# Side-chain swaps in a minibinder against thioredoxin domain-containing protein 17

The target is thioredoxin domain-containing protein 17 from *Lepeophtheirus salmonis*.

Target sequence: MKADVHGYEGFLSKVKEMEALGGTLAVLFTGSIDPSSGKSWCPDCVVAEPIVDSVMKDKTEVHFLRVFVGPRDFWKDPQCPFRTNPDTRLKSIPTLIIWKSQSKLDGYDITDPNLIAMLFED

Starting binder: MSVVERIIDEVIGMLRAGVKEKEPIIRALERAIERLGEAAKRNPRRRHKYQRRRSIVTEILLIVLEPNRRPERAIARLQSIRRNL

Co-folded model of the target and the binder:
Amino acid sequence: MKADVHGYEGFLSKVKEMEALGGTLAVLFTGSIDPSSGKSWCPDCVVAEPIVDSVMKDKTEVHFLRVFVGPRDFWKDPQCPFRTNPDTRLKSIPTLIIWKSQSKLDGYDITDPNLIAMLFED
Amino acid sequence: MSVVERIIDEVIGMLRAGVKEKEPIIRALERAIERLGEAAKRNPRRRHKYQRRRSIVTEILLIVLEPNRRPERAIARLQSIRRNL
């Protein structure tokens, strides 16, 4: 299953739904679309998203959830729930995680399709 | 296709294309080696599997680092590694 969700509450609801499907769940946290420009406020996310999408296209057995974290000022708040939630503890975006594992990819690593694919090899 | 196979094919492609700037692929291989080591630590039941993959990617890195090796010989070595996976 593949889905897009907006905001923290949407994330909580959808990740629980998709977790219940079983199997591997990958979650990409990315910057939201700024309604005034029609574009993401997160330039690093714009670079990484097509690379992540390309790898995930070949992972048809993996559930993939894209989470738009909200407006830039919401994300930048140190109290942002994506940063404080013990199941996410995000320090930066874009970030790709395997849900309920220690497997996490961010920074330059998330732009390397081999490192993305390596998240799914046991 | 496994990640090791993908890496081998990428390095072979780079060598065939005559790419002179090796630093990006060297850094990518070093990161892959580091993350395979981390995976081995996190997954004791599968440690041997991750350590084997780490050893293979290290061999690929050493082939890339050899400054005087002809691309034909490096490609043949990479193809041999790929066949024996």
């Amino acid at each position: 299953m593949k889905a897009d969700v907006h905001g923290y509450e949407g994330f909580l609801s959808k990740v629980k739904e998709m977790e219940a499907l079983g199997g591997t769940l990958a979650v990409l946290f990315t910057g939201s679309i700024d309604p005034s420009s029609g574009k993401s406020w997160c330039p690093d996310c714009v670079v990484a998203e097509p690379i992540v999408d390309s790898v995930m296209k070949d992972k048809t057995e993996v559930h993939f959830l894209r989470v738009f974290v909200g407006p830039r000022d919401f994300w930048k708040d140190p109290q942002c729930p994506f940063r404080t939630n013990p199941d996410t503890r995000l320090k930066s975006i874009p970030t790709l995680i395997i849900w309920k594992s220690q497997s996490k990819l961010d920074g330059y690593d998330i732009t390397d399709p081999n490192l993305i694919a390596m998240l799914f090899e046991d | 296709m496994s990640v090791v196979e993908r890496i081998i094919d990428e390095v072979i492609g780079m060598l065939r294309a005559g790419v002179k700037e090796k630093e990006p692929i060297i850094r990518a291989l070093e990161r892959a080696i580091e993350r395979l080591g981390e995976a081995a630590k996190r997954n004791p039941r599968r440690r041997h599997k991750y350590q084997r993959r780490r050893s293979i990617v290290t061999e690929i890195l050493l082939i890339v680092l050899e400054p005087n090796r002809r691309p034909e010989r490096a490609i043949a070595r990479l193809q041999s590694i790929r066949r024996n996976l």

All structures and the effects of every swap are computed predictions, not measurements.

## E10Q and N43K

In the binder's first helix, E10 hydrogen-bonds to target N114, while loop residue N43 has no consistent partner. With both swaps, predicted affinity increases, and this variant becomes the parent on which further swaps are made.

Q10 keeps the hydrogen bond, K43 forms a salt bridge with target D122, and binder R6 now touches target A117. The new charge pair is a plausible reason, but neither swap is tested alone.

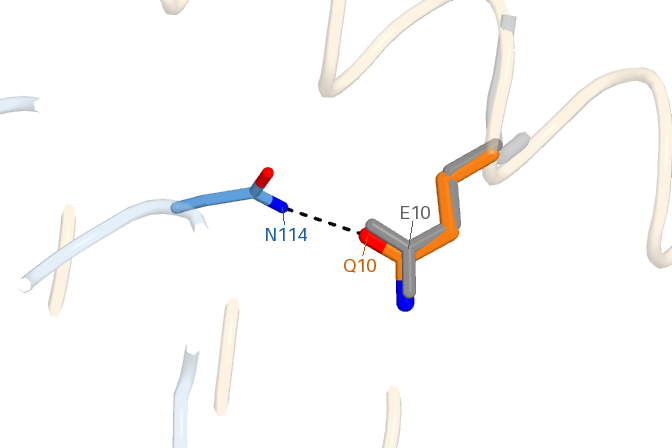
E10Q beside target N114, with the old side chain in gray, the new one in orange and target residues in blue. Each close-up shows one of several predicted models, with close polar atoms joined by dashes; the text follows the consensus of the predictions, so the two can differ.

## R46Y

Binder loop residue R46 rests against target D122 and hydrogen-bonds to its backbone. Predicted binding is reduced with tyrosine, so the parent keeps R46. Y46 still touches D122 but loses the hydrogen bond, and removing a positive charge beside this acidic residue probably costs something too.

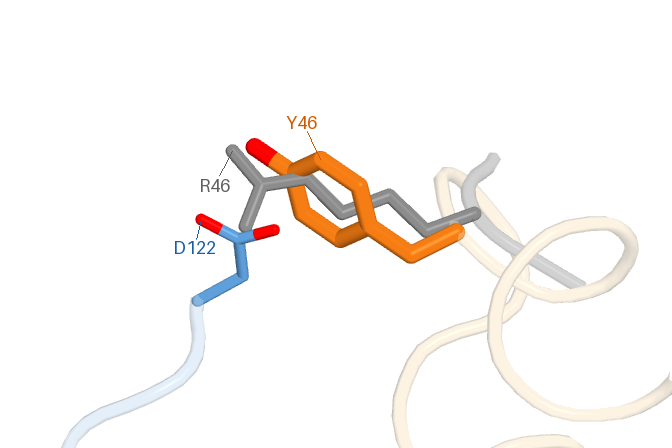
R46Y beside target D122.

## I7Q and A32S

The binder's I7, in helix 1, lies against target N114, and A32, in helix 2, grazes target L115 and M118. Predicted affinity decreases sharply, and the variant is dropped. No reliable bound arrangement emerges. Both swaps make nonpolar positions polar, which may disturb packing, but their effects cannot be separated.

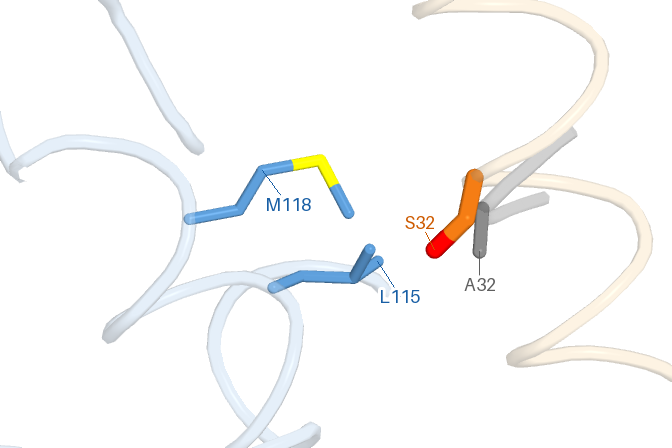
A32S near target L115 and M118, with the variant overlaid on the parent's pose.

## Y50N

In binder helix 3, Y50 hydrogen-bonds to target D122 and to the backbone of target E121. Predicted binding is essentially unchanged by asparagine, and the parent stays.

N50 makes no lasting contact. Elsewhere, binder K43 gains a hydrogen bond to the D122 backbone, and binder R6 leaves target A117. The tyrosine's bonds appear dispensable, perhaps because K43 compensates.

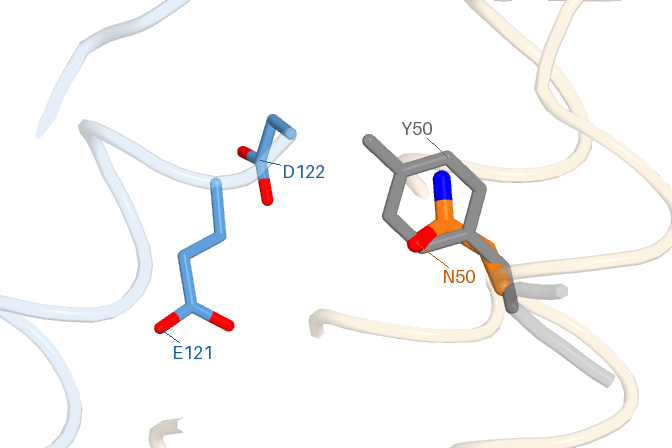
Y50N with target E121 and D122.

## A28L and R35K

Both swaps fall in binder helix 2. A28 only brushes target D112. R35 does much more: it forms a salt bridge with target D109, hydrogen-bonds to the backbone of target K104, and lies across the target's hydrophobic L105, L115 and M118.

Predicted binding is greatly reduced, and neither swap is kept. The binder's placement becomes uncertain. Lysine retains the charge but lacks arginine's broad, flat guanidinium group, which may matter here, although L28 could also be responsible.

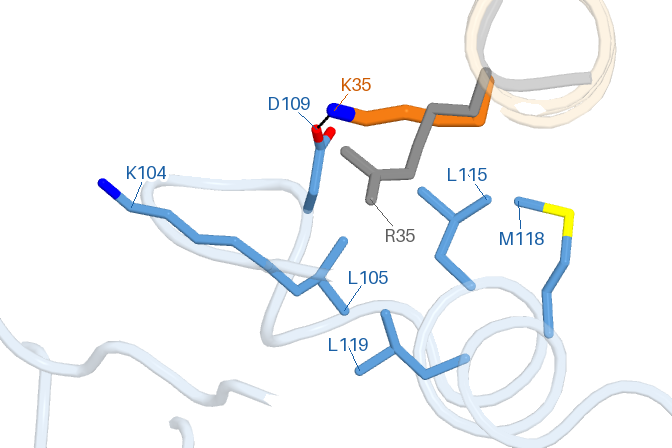
R35K among target K104, L105, D109, L115, M118 and L119.

## R27D, R35E and R42H

This variant replaces three arginines in binder helix 2. R27 has no regular target partner, R35 links target D109 with the hydrophobic patch, and R42 touches target Q102. Predicted affinity decreases steeply, so all three arginines stay. There is no dependable complex to inspect, but making this helix more negative plausibly works against an acidic site.

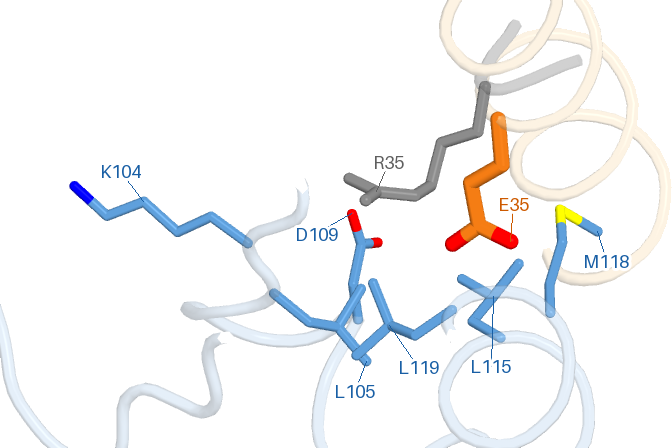
R35E overlaid on the parent's pose, near target L105, D109, L115 and M118.

## R53E

R53, in binder helix 3, forms a salt bridge with target E121. Reversing its charge reduces predicted binding, and the parent is retained. The variant cannot be placed with confidence; repulsion between E53 and target E121 is a likely cause.

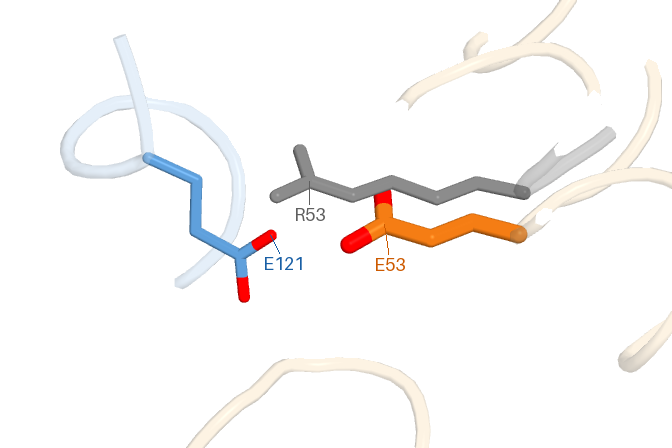
R53E beside target E121.

## Y50Q

Glutamine now replaces binder Y50, the hydrogen-bond partner of target E121 and D122. Predicted affinity stays about the same, and Y50 remains. Q50 only skims those residues, while binder R42 gains a salt bridge with D122. Together with Y50N, this suggests that a residue can look well connected yet be replaceable.

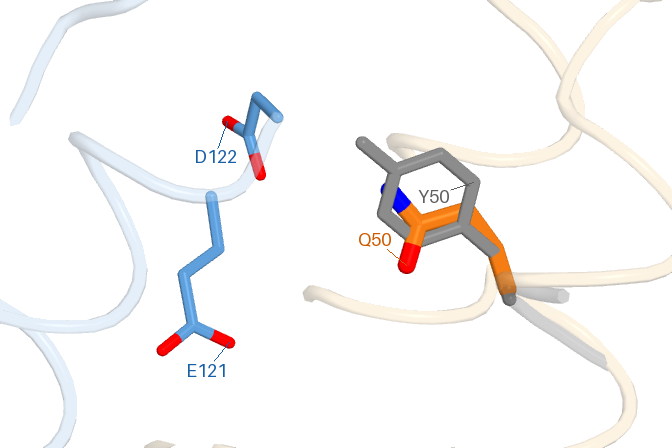
Y50Q with target E121 and D122.

## R35E

Here binder R35, which pairs with target D109 and covers the hydrophobic patch, is the only residue changed. The result is a large decrease in predicted affinity, and the swap is discarded.

No trustworthy binding mode is found. Glutamate would put negative charge near D109 and against nonpolar side chains, both probably unfavorable. This swap alone could account for the earlier triple variant's result, though that does not show its companions to be harmless.

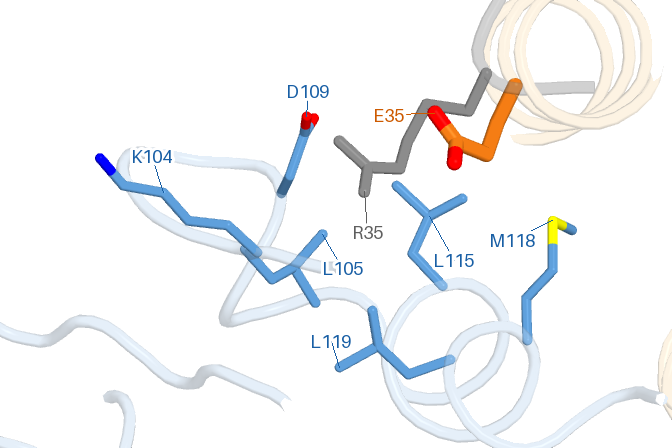
R35E among target K104, L105, D109, L115, M118 and L119.

## M1F, A32G and R35D

The binder's terminal M1 grazes target E121, A32 grazes target L115 and M118, and R35 bridges to target D109. Predicted binding is strongly reduced, leaving the parent in place. The bound geometry is unresolved. Aspartate probably shares glutamate's problem at position 35, and glycine may also loosen the helix.

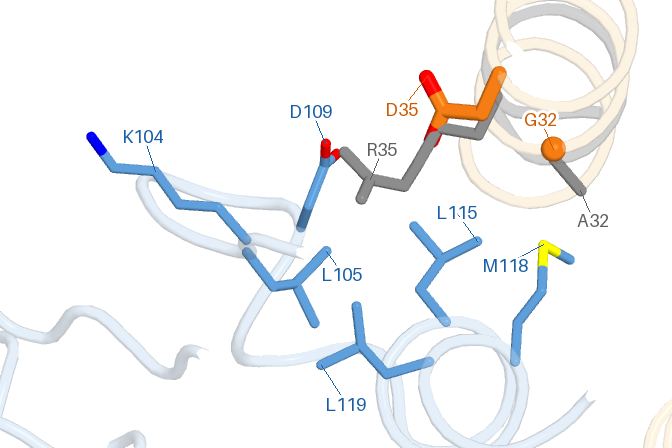
R35D and A32G overlaid on the parent's pose, near target L105, D109, L115 and M118.

## K49R

K49, in binder helix 3, makes only glancing contact with target D122. With arginine, predicted affinity increases greatly, and this variant becomes the parent.

R49 is itself still barely in reach of D122. A hydrogen bond to that residue's backbone is gained by binder R53 and lost by binder R46. These small shifts do not explain so large a gain.

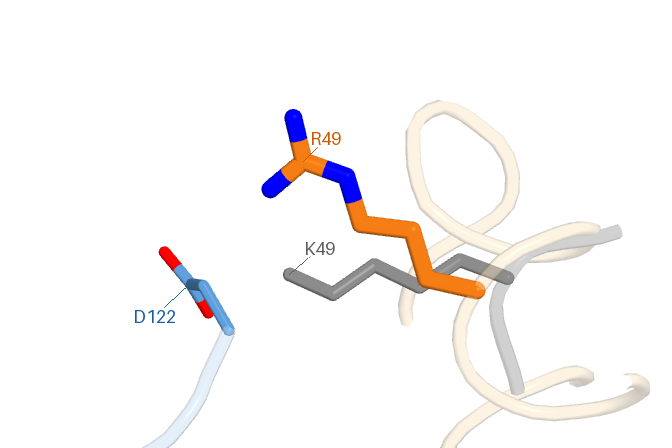
K49R beside target D122.

## V3T, A28R and R35Y

In binder helix 1, V3 touches target N114, A117, M118 and E121, and its backbone hydrogen-bonds to E121. A28 brushes target D112. R35 contacts the target's L105 and L115, along with D109 and the K104 backbone. Predicted binding is improved, and all three swaps enter the parent.

T3 adds a hydrogen bond to E121 but leaves A117, and R28 settles against D112. Y35 gives up arginine's polar bonds and spreads over target L105, L115, M118 and L119. Binder R6 loses its contacts with N114 and A117. Wider coverage of the hydrophobic patch may help, but no single swap can take the credit.

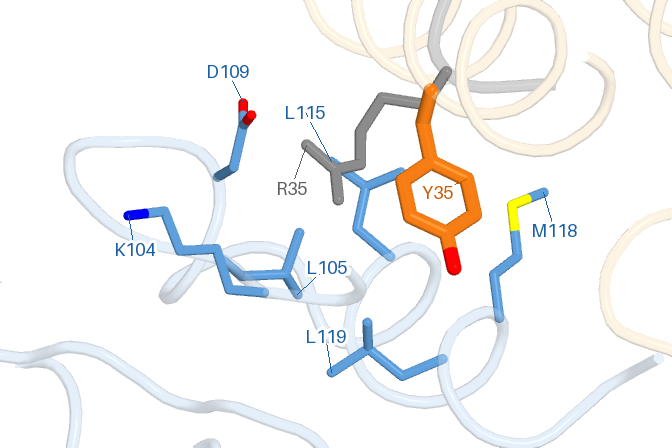
R35Y among target K104, L105, D109, L115, M118 and L119.

## Y35L

Leucine replaces binder Y35, whose ring covers target L105, L115, M118 and L119. Predicted affinity decreases markedly, so tyrosine stays.

L35 keeps the leucine contacts but misses M118. Binder I7 loses target N114, while binder R31 gains contacts with target K104, D109 and L115. Hydrophobicity alone seems insufficient: the patch may prefer the reach and flat surface that tyrosine and arginine share.

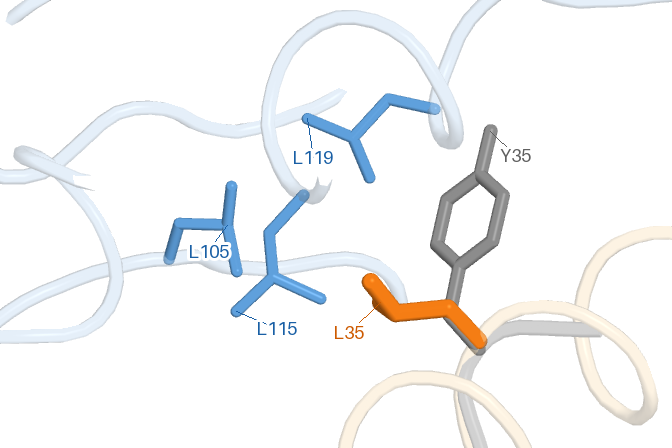
Y35L with target L105, L115 and L119, the parent overlaid on the variant's pose.

## A32S, R42E and R53H

Binder A32 sits at the edge of target L115 and M118, R42 touches target Q102, and R53 hydrogen-bonds to the backbone of target D122. Predicted binding is much reduced, and the variant is set aside.

S32 lightly contacts target D112, L115 and M118, E42 only grazes Q102, and H53 disengages. Binder K43 gains a hydrogen bond to target S103. Lost positive charge near the target's acidic end is one possible cause, and serine's polarity is another.

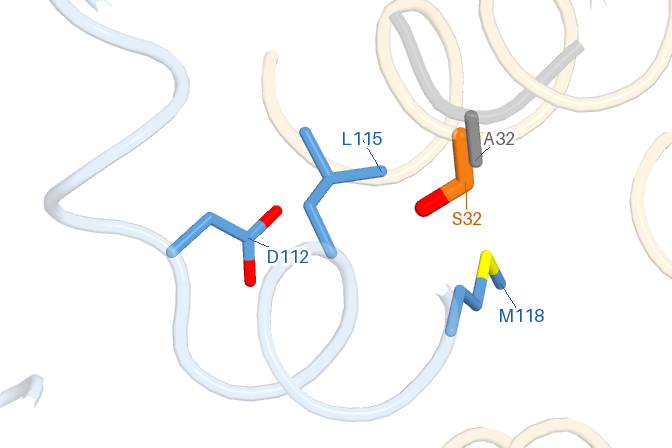
A32S with target D112, L115 and M118.

## R28I, Y35E and I56A

Binder R28 rests on target D112, Y35 covers the hydrophobic patch, and I56, in helix 3, has no stable target contact. Predicted affinity decreases sharply, and the parent stands. The complex is too uncertain to read. Glutamate at position 35 is again a suspect, though the other swaps may contribute.

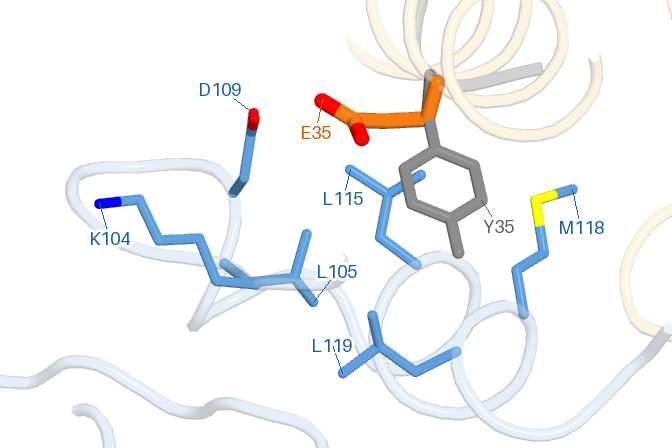
Y35E overlaid on the parent's pose, near target L105, D109, L115, M118 and L119.

## I7D and Y35K

Binder I7 lies against target N114, and Y35 against target L105, L115, M118 and L119. Making both positions charged greatly reduces predicted binding, and neither swap is kept. No convincing docked structure results, possibly because burying these charges strips away water without supplying suitable partners.

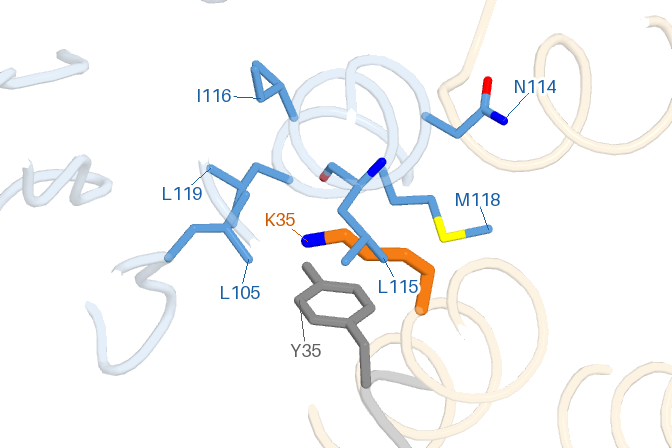
Y35K overlaid on the parent's pose, near target L105, N114, L115, M118 and L119.

## The final design

The best design carries V3T, E10Q, A28R, R35Y, N43K and K49R. Its predicted binding is greatly improved over the start, and its interface is modelled with confidence.

Final binder: MSTVERIIDQVIGMLRAGVKEKEPIIRRLERAIEYLGEAAKRKPRRRHRYQRRRSIVTEILLIVLEPNRRPERAIARLQSIRRNL

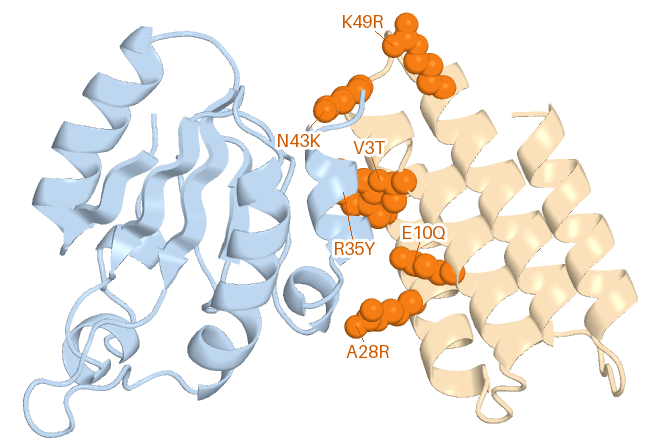
The final complex, with the target in pale blue, the binder in pale orange and side chains that differ from the start as orange spheres.

## What this target wants from a binder

The predictions favor a large side chain with a flat face at binder position 35, over target L105, L115, M118 and L119. Tyrosine serves in the best design, with binder L36 also touching M118, and arginine is workable. Leucine or glutamate alone is very costly, and every combination containing lysine or aspartate there also fares badly.

Around this patch, the predictions favor positive binder residues facing the target's acids: R31 at D109, R28 at D112, and K43, R46, R49 and R53 near D122. Single swaps support arginine at positions 46, 49 and 53, whereas position 50 tolerates asparagine or glutamine. In helix 1, the best design uses small, polar T3 against target E121, and nonpolar I7 and hydrogen-bonding Q10 against target N114.

The predictions argue against acidic residues at binder positions 35 and 53. They also favor leaving I7 and A32 in place, although that evidence comes only from combined swaps.